# Side-chain replacements in an antibody Fv against a WYL domain-containing protein

The target is a WYL domain-containing protein from Christensenella, possibly a single domain of it: MDIIDRTLAFAKREDRPVIVVYQGKKGISQRRVYVRGIAGDKITVYCTQKKAIRVFDRAGVLSAMLADE

The starting binder is an antibody Fv with two chains, VH and VL: VH: EVQLQQSGTVLARPGASVKMSCEASGYSFTSGQIHWLKKRPGQGLEWIGTIVPQFGVTSYNQRFKGKAKLTAVTSTSTAYMELSSLTNEDSAVYYCTRIGYFSSDSPLKAYWGQGTTLTVSS VL: DIQMTQTTSSLSASLGDRVTISCRASQDVDSDLTWYQQKPDGTVKLLIYYADDLASGVPSRFSGSGSGTDYSLTISNLEQEDVANYFCQQSDSEPRTFGGGTKLEIK

Predicted structure:
Amino acid sequence: MDIIDRTLAFAKREDRPVIVVYQGKKGISQRRVYVRGIAGDKITVYCTQKKAIRVFDRAGVLSAMLADE
Amino acid sequence: EVQLQQSGTVLARPGASVKMSCEASGYSFTSGQIHWLKKRPGQGLEWIGTIVPQFGVTSYNQRFKGKAKLTAVTSTSTAYMELSSLTNEDSAVYYCTRIGYFSSDSPLKAYWGQGTTLTVSS
Amino acid sequence: DIQMTQTTSSLSASLGDRVTISCRASQDVDSDLTWYQQKPDGTVKLLIYYADDLASGVPSRFSGSGSGTDYSLTISNLEQEDVANYFCQQSDSEPRTFGGGTKLEIK
Repeated sequence: MDIIDRTLAFAKREDRPVIVVYQGKKGISQRRVYVRGIAGDKITVYCTQKKAIRVFDRAGVLSAMLADE
Repeated sequence: EVQLQQSGTVLARPGASVKMSCEASGYSFTSGQIHWLKKRPGQGLEWIGTIVPQFGVTSYNQRFKGKAKLTAVTSTSTAYMELSSLTNEDSAVYYCTRIGYFSSDSPLKAYWGQGTTLTVSS
Repeated sequence: DIQMTQTTSSLSASLGDRVTISCRASQDVDSDLTWYQQKPDGTVKLLIYYADDLASGVPSRFSGSGSGTDYSLTISNLEQEDVANYFCQQSDSEPRTFGGGTKLEIK
């Protein structure tokens, strides 16, 4: 399990927001999300800026970052 | 503080190539993405492309495929743009920008380099 | 490509006025709309992101609104320092595209 997978799992478990860089069919974007589900190759998130649920392909998640304090 | 420091003014001849730089400081260079923009007098801004430094992943505006090449060197926190086969249409100010989140609990922020002026003349 | 149109290229108003600058996208950009201020010296400042989120350090007299294809920037209680070019950008779909700008002057 790589660092991205561990970060997403931790963010889901702790209900912490995470910053992802995502490469999708519309292009590359940076999102602030809450992870709601991790199932197979899909990640279900709540995107705080879009105020909506989104489903990401795990392969498109290029990075995941939590705030360190 | 976050800074994007761009390389200096370039004077070039048609047909030449130029490589300009954008040195980042004050944040983790691998944590986001760098965008490159073109600005000509009297015209709006054009997005050239984006690079994600951690993996060197790029995405280009189709208008600039073959014209622009984006790279990054993480050890020096520097992004580069190379423009090839220069013509007068390439004369412009070029900006690098970092727009996004720097942590999961910070607001979105935007930083622009100061711009690199390119003049292509015979 | 998504075209961003600012039909008003220049706008003249008085100190203390409320002004509204419009930006229209050729298709739905899902509120992924950013407003920038460019001062006469060329420096660019982020004002609004995601259509209505005020950027850090921006006075509350700036506000953004809209959805779908139609978006607006409102500046209340206009001040001399607001003399600038205001332009929008969509980031919903690549290529990211910009409006042509609206230059604001104080008469």

Residues are numbered sequentially along each chain, not by an antibody scheme. Every structure and binding outcome described here is computed rather than measured.

The site combines target strands with their neighboring loops. In the starting design, VH CDR-H2 lies against the target's nonpolar Ile28 and Leu62, while CDR-H3 reaches its Ile19, Gln30, Arg32 and Gln49. Acidic VL residues pair with target Lys26, Lys50 and Arg54.

Each mutant is built on, and compared with, the best design so far, called the reference. Binder residues carry a VH or VL label, and the residues they contact belong to the target.

## VL Arg96 to His

Problem: What happens when this long, charged CDR-L3 residue becomes a compact histidine?

Solution: The mutant ranks higher and becomes the reference. VL Arg96 makes a hydrogen bond to the backbone of target Ile28, whereas histidine has no steady contact. VH Gln33 now bonds to that backbone and packs against Ile28, and VL Asp52 gains a salt bridge with Lys51, although VH Ser59 leaves Ile28. The benefit therefore seems indirect, perhaps because the shorter side chain lets its neighbors settle against the target.

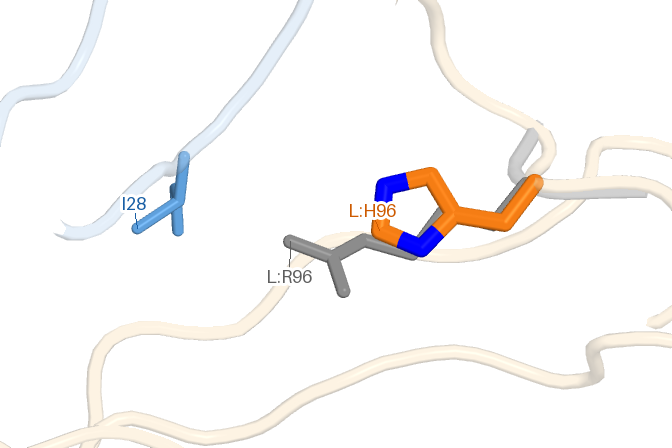
VL Arg96 to His beside target Ile28, with the old side chain in gray, the new one in orange and the target in blue. Throughout, dashed lines are the polar contacts of just the one model drawn; the text goes by what most predictions agree on, which may be fewer bonds.

## VH Tyr101 to Leu

Problem: Can leucine stand in for this CDR-H3 tyrosine?

Solution: The replacement is predicted to weaken binding and is dropped. Tyrosine rests against target Ile19, Gln30, Arg32 and Gln49, with a backbone hydrogen bond to Gln30. Leucine keeps only the packing with Ile19 and Gln30, and nearby VH Ser104 loses its hold on Pro17 and Ile19. The shorter, branched side chain probably covers too little of this surface.

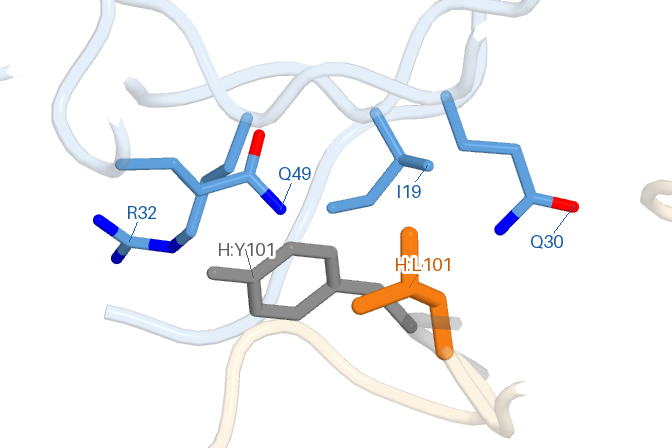
VH Tyr101 to Leu with target Ile19, Gln30, Arg32 and Gln49.

## VH Tyr101 to Met

Problem: How does flexible, unbranched methionine fare at the same position?

Solution: This mutant is a poorer predicted binder, so tyrosine stays. Like leucine, methionine packs against only target Ile19 and Gln30, and the same VH Ser104 contacts disappear. VH Ser59 returns to Ile28, but that apparently cannot make up for the lost contact with Arg32 and Gln49 in this pose.

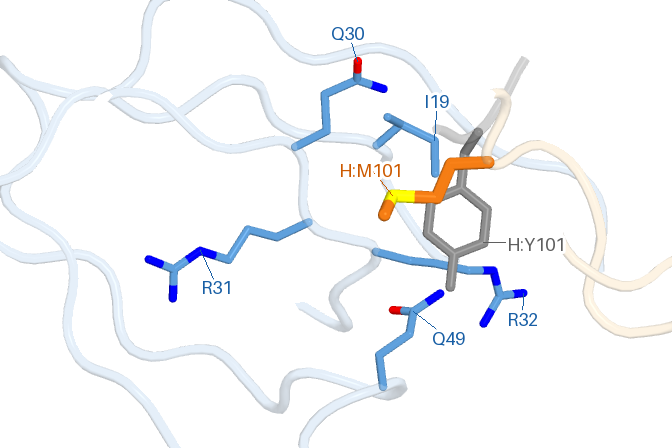
VH Tyr101 to Met with target Ile19, Gln30, Arg31, Arg32 and Gln49.

## VL Glu94 to Tyr

Problem: What does an aromatic ring do in place of this CDR-L3 glutamate?

Solution: The mutant ranks far lower and is set aside. VL Glu94 pairs backbone to backbone with target Lys26, lies against Gly27 and hydrogen-bonds to the backbone of Ile28. With tyrosine, the complex cannot be modelled reliably, so its new contacts are unknown. A bulky ring plausibly disturbs a close fit along the target's main chain.

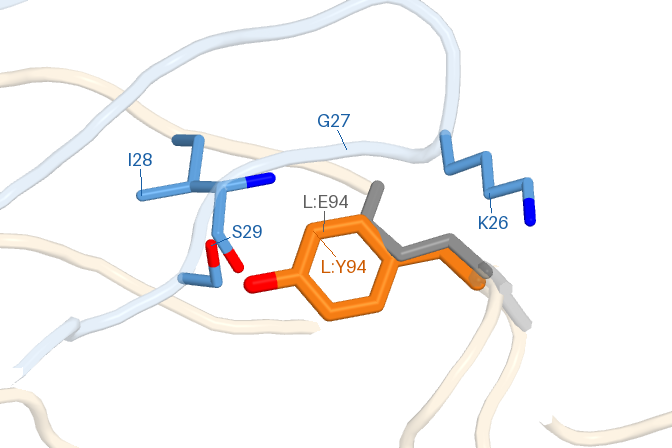
VL Glu94 to Tyr, laid onto the reference pose, with target Lys26, Gly27, Ile28 and Ser29.

## VL Asp32 to Phe

Problem: How does phenylalanine compare with aspartate at this CDR-L1 position?

Solution: It is predicted to destabilize the complex severely, and aspartate is kept. VL Asp32 forms a salt bridge with target Lys50, while the mutant has no dependable pose. A large nonpolar ring may suit this charged patch poorly, but size and charge change together, so this mutant cannot separate their effects.

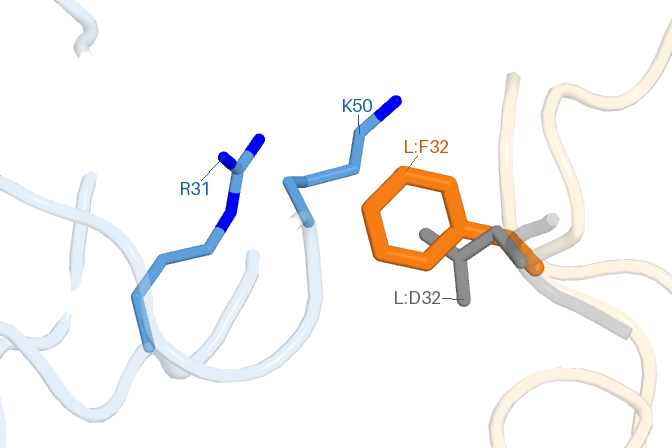
VL Asp32 to Phe with target Arg31 and Lys50.

## VH Phe102 to Pro

Problem: What follows when proline replaces a phenylalanine within CDR-H3?

Solution: The result is a much poorer predicted binder, which is not carried forward. Phenylalanine only grazes target Met65, and proline only grazes Asp68, so the direct contacts explain little. Elsewhere, hydrogen bonds from VH Gln33 to Ile28, VH Tyr101 to Gln30 and VH Ser104 to Pro17 vanish, while new ones link VH Ile99 to Gln30 and VH Tyr101 to Gln49. Losing the ring and constraining the backbone may reshape the loop.

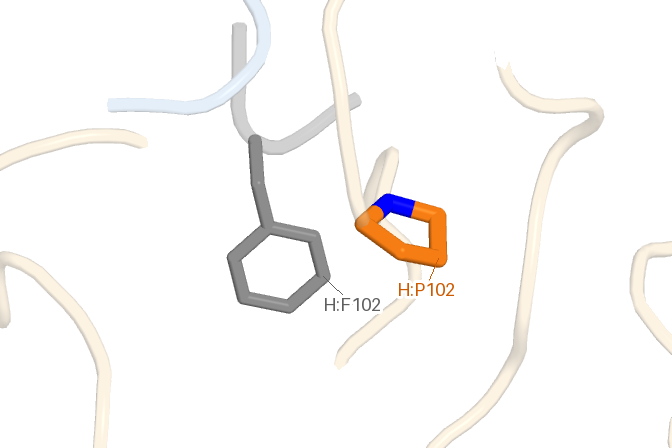
VH Phe102 to Pro, with the old binder laid onto the new pose and no target residue near enough to draw.

## VH Phe102 to Asp

Problem: What is the effect of a small acidic side chain here?

Solution: Aspartate ranks far lower, leaving the reference unchanged. The faint contact with target Met65 gives way to no steady contact at all. Again VH Tyr101 loses its backbone bond to Gln30 and VH Ser104 its bond to Pro17. These shared losses suggest that phenylalanine helps position the loop, even while hardly meeting the target.

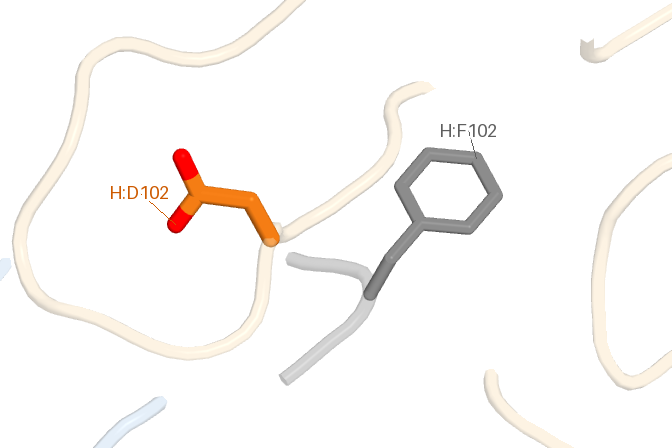
VH Phe102 to Asp, with the old binder laid onto the new pose and no target residue near enough to draw.

## VL Asp30 to Trp

Problem: What changes when tryptophan takes this acidic CDR-L1 position?

Solution: Predicted binding is about the same, and the reference stands. Aspartate forms salt bridges with target Lys50 and Arg54, and also packs against Lys50 and bonds to it through the backbone. Tryptophan merely brushes Lys26 and Lys50. VL Asp32 gains packing with Lys50, and VH Tyr101 takes over from VL Tyr50 in bonding to Gln49. Such adjustments may compensate, or the salt bridges may contribute little, as is common near solvent.

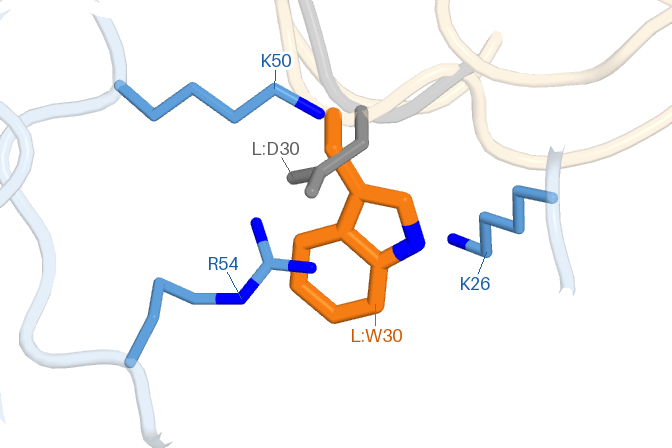
VL Asp30 to Trp with target Lys26, Lys50 and Arg54.

## VH Phe55 to Arg

Problem: How does arginine behave in place of this nonpolar CDR-H2 residue?

Solution: The replacement is predicted to strengthen binding, and the new reference carries VH Arg55 with VL His96. Phenylalanine packs against target Leu62 and Ser63. Arginine still rests on Leu62 and adds a hydrogen bond to its backbone. A long aliphatic stem with a polar tip can serve both purposes, which may explain the gain. It comes despite lost links from VH Gln33 to the Ile28 backbone, VL Asp30 to Arg54 and VL Tyr50 to Gln49.

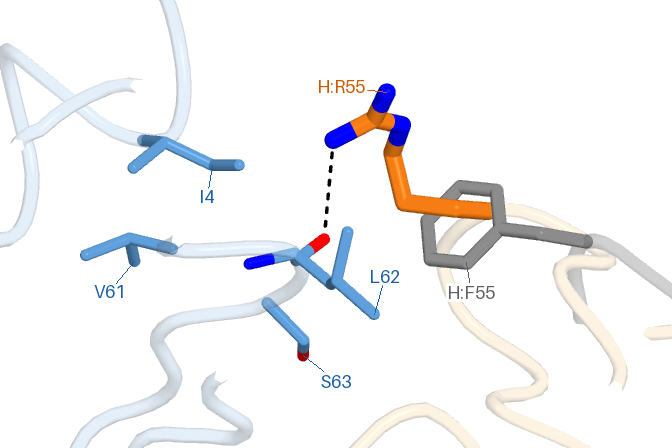
VH Phe55 to Arg with target Ile4, Val61, Leu62 and Ser63.

## VH Tyr101 to Met, with VH Arg55 present

Problem: What does methionine at VH 101 do in the current reference?

Solution: This time the mutant is a better predicted binder, and it becomes the reference. Methionine gives up tyrosine's contact with target Gln49 and its bond to the Gln30 backbone, but packs along Ile19, Gln30, Arg31 and Arg32. Its backbone pairs with that of Asp68, as does the backbone of VH Ser103. VH Phe102 gains a backbone bond to Arg32 and packs against Asp68.

The flexible side chain seems to allow a new seating of CDR-H3. The two methionine mutants differ only at VH 55, so the outcome depends on that background, though the contacts do not show how.

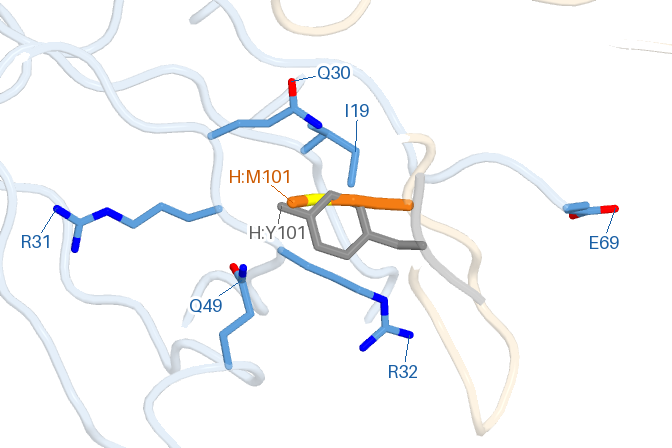
VH Tyr101 to Met with target Ile19, Gln30, Arg31, Arg32, Gln49 and Glu69.

## VH Phe102 to Tyr

Problem: What does adding a hydroxyl to this ring do?

Solution: The mutant ranks about level with the reference, which keeps phenylalanine. That residue now packs against target Asp68 and Glu69, with a backbone bond to Arg32. Tyrosine instead lies against Ile19, Met65 and Ala67. Asp68 loses its salt bridge with VH Arg98 and its backbone pairing with VH Met101, so the ring's new packing presumably offsets these losses.

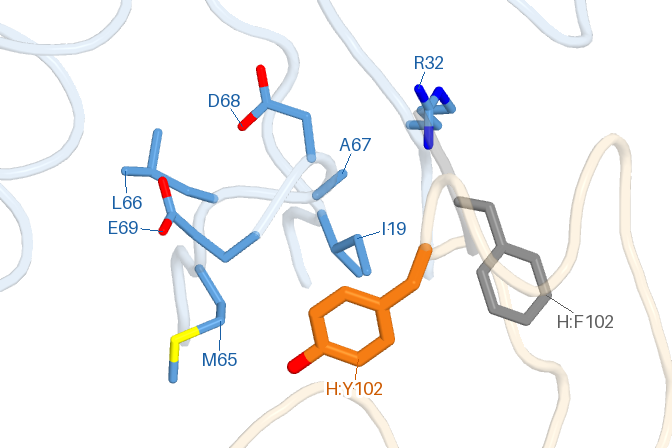
VH Phe102 to Tyr with target Ile19, Arg32, Met65, Leu66, Ala67, Asp68 and Glu69.

## VH Phe102 to Ile

Problem: How does a branched aliphatic side chain compare with the ring?

Solution: Isoleucine is predicted to weaken binding greatly and is discarded. The contacts with target Arg32, Asp68 and Glu69 go, with nothing steady in their place. VH Gln33 also loses its bonds to Gln30, and VH Arg98 its salt bridge with Asp68. Taken with proline, aspartate and tyrosine, this suggests that the position needs an aromatic shape, not just hydrophobicity.

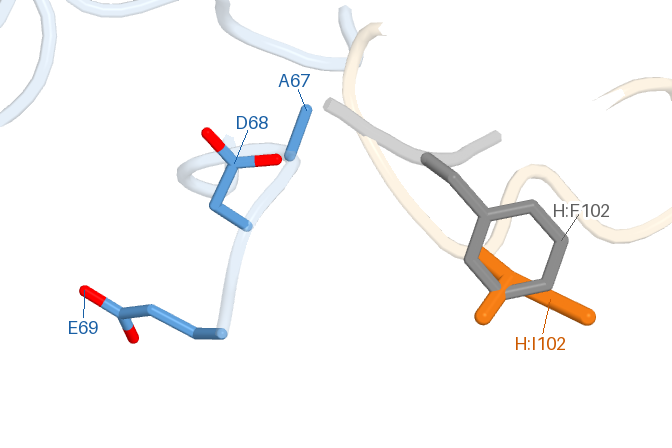
VH Phe102 to Ile with target Ala67, Asp68 and Glu69.

## VH Gly32 to Ile

Problem: What happens when this CDR-H1 glycine acquires a side chain?

Solution: The mutant is a far poorer predicted binder, so glycine remains. Glycine sits lightly against target Val21, Gln30 and Ser63, whereas isoleucine packs against Gln30. VH Ser31 gains a bond to Ser63, and VH Gln33 and VH Thr50 gain contacts with Ile28. However, VH Gln54 loses its bond to Ser63, VH Arg55 leaves Leu62 and VH Arg98 parts from Asp68. The added bulk probably displaces the surrounding loops.

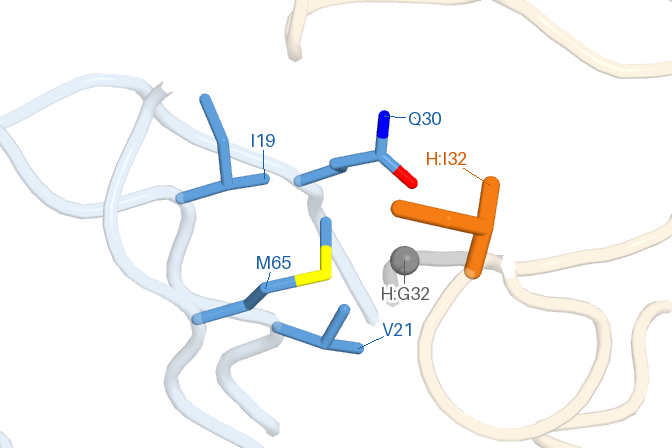
VH Gly32 to Ile with target Ile19, Val21, Gln30 and Met65.

## VL Asp30 to Arg

Problem: What is the effect of reversing the charge at VL 30?

Solution: Predicted binding hardly changes, and the replacement is not adopted. The salt bridge with target Lys50 is gone, and arginine packs against Lys26, bringing like charges close. VH Leu108 gains contact with Gln49, while VH Arg55 leaves Leu62 and the VH Arg98 and VH Met101 links to Asp68 lapse. The contacts do not explain the even outcome, but it agrees with the tolerance of tryptophan here.

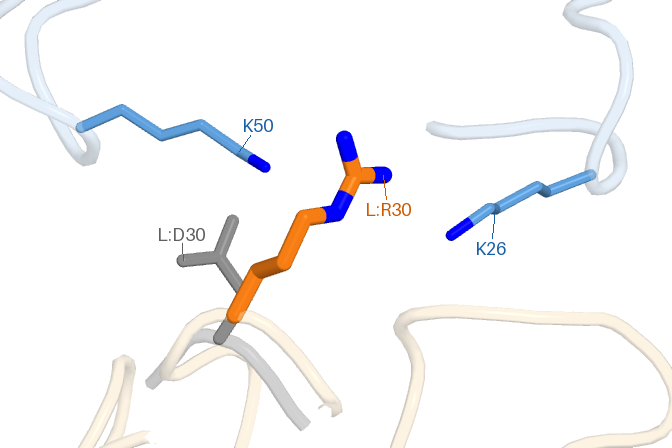
VL Asp30 to Arg with target Lys26 and Lys50.

## VL Asp32 to Gln

Problem: How does a neutral polar side chain serve at VL 32?

Solution: The mutant ranks about the same, and the reference is retained. The salt bridge with target Lys50 dwindles to a light touch. CDR-H3 loses links to Asp68, but VH Phe102 gains packing with Ile19, and the backbone bond to Arg32 passes from VH Phe102 to VH Met101. Since the charge appears dispensable, phenylalanine's earlier result more likely reflects its bulk or nonpolar character.

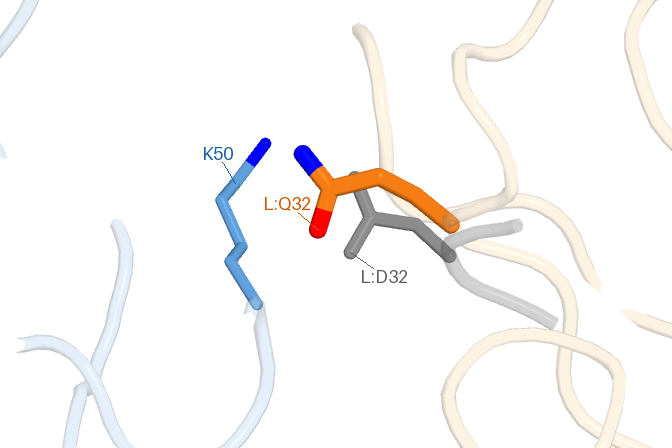
VL Asp32 to Gln with target Lys50.

## The final design

The best design combines VL Arg96 to His, VH Phe55 to Arg and VH Tyr101 to Met. It ranks far higher than the starting Fv, and its interface is predicted with confidence.

Its sequence is: VH: EVQLQQSGTVLARPGASVKMSCEASGYSFTSGQIHWLKKRPGQGLEWIGTIVPQRGVTSYNQRFKGKAKLTAVTSTSTAYMELSSLTNEDSAVYYCTRIGMFSSDSPLKAYWGQGTTLTVSS VL: DIQMTQTTSSLSASLGDRVTISCRASQDVDSDLTWYQQKPDGTVKLLIYYADDLASGVPSRFSGSGSGTDYSLTISNLEQEDVANYFCQQSDSEPHTFGGGTKLEIK

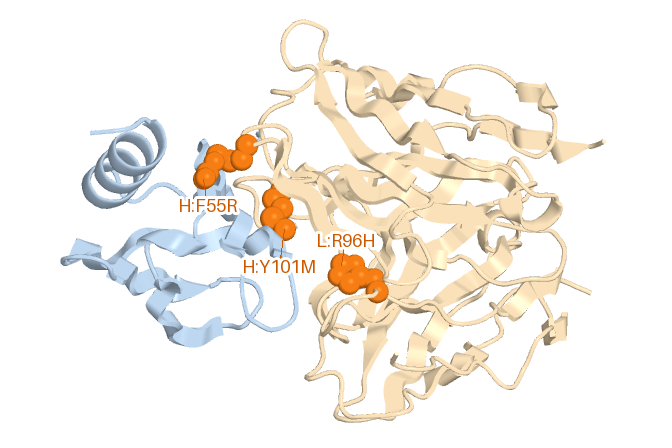
The whole final complex, with the target in pale blue, the binder in pale orange and the side chains that differ from the start as orange spheres.

## What this target wants from a binder

The predictions favor a CDR-H3 that lies along target Ile19 and Gln30 to Arg32 and makes backbone hydrogen bonds with Arg32 and Asp68. Flexible methionine suits VH 101 once VH Arg55 is present; without it, tyrosine ranks above both methionine and leucine. VH 102 calls for an aromatic ring, either phenylalanine or tyrosine.

The target's nonpolar Val21, Ile28 and Leu62 are covered by VH Gln33 and CDR-H2. At VH 55, arginine is favored, and its packing against Leu62 persists in the final model, though its hydrogen bond does not. On VL, the predictions favor glutamate at 94, along the backbone from target Lys26 to Ile28, and histidine over arginine at 96.

The salt bridges to target Lys50 appear to matter less: VL 30 accepts very different side chains, and VL 32 accepts polar glutamine as well as aspartate. The changes to avoid, by these predictions, are large rings at VL 32 or VL 94, bulk at VH Gly32 and loss of the ring at VH 102.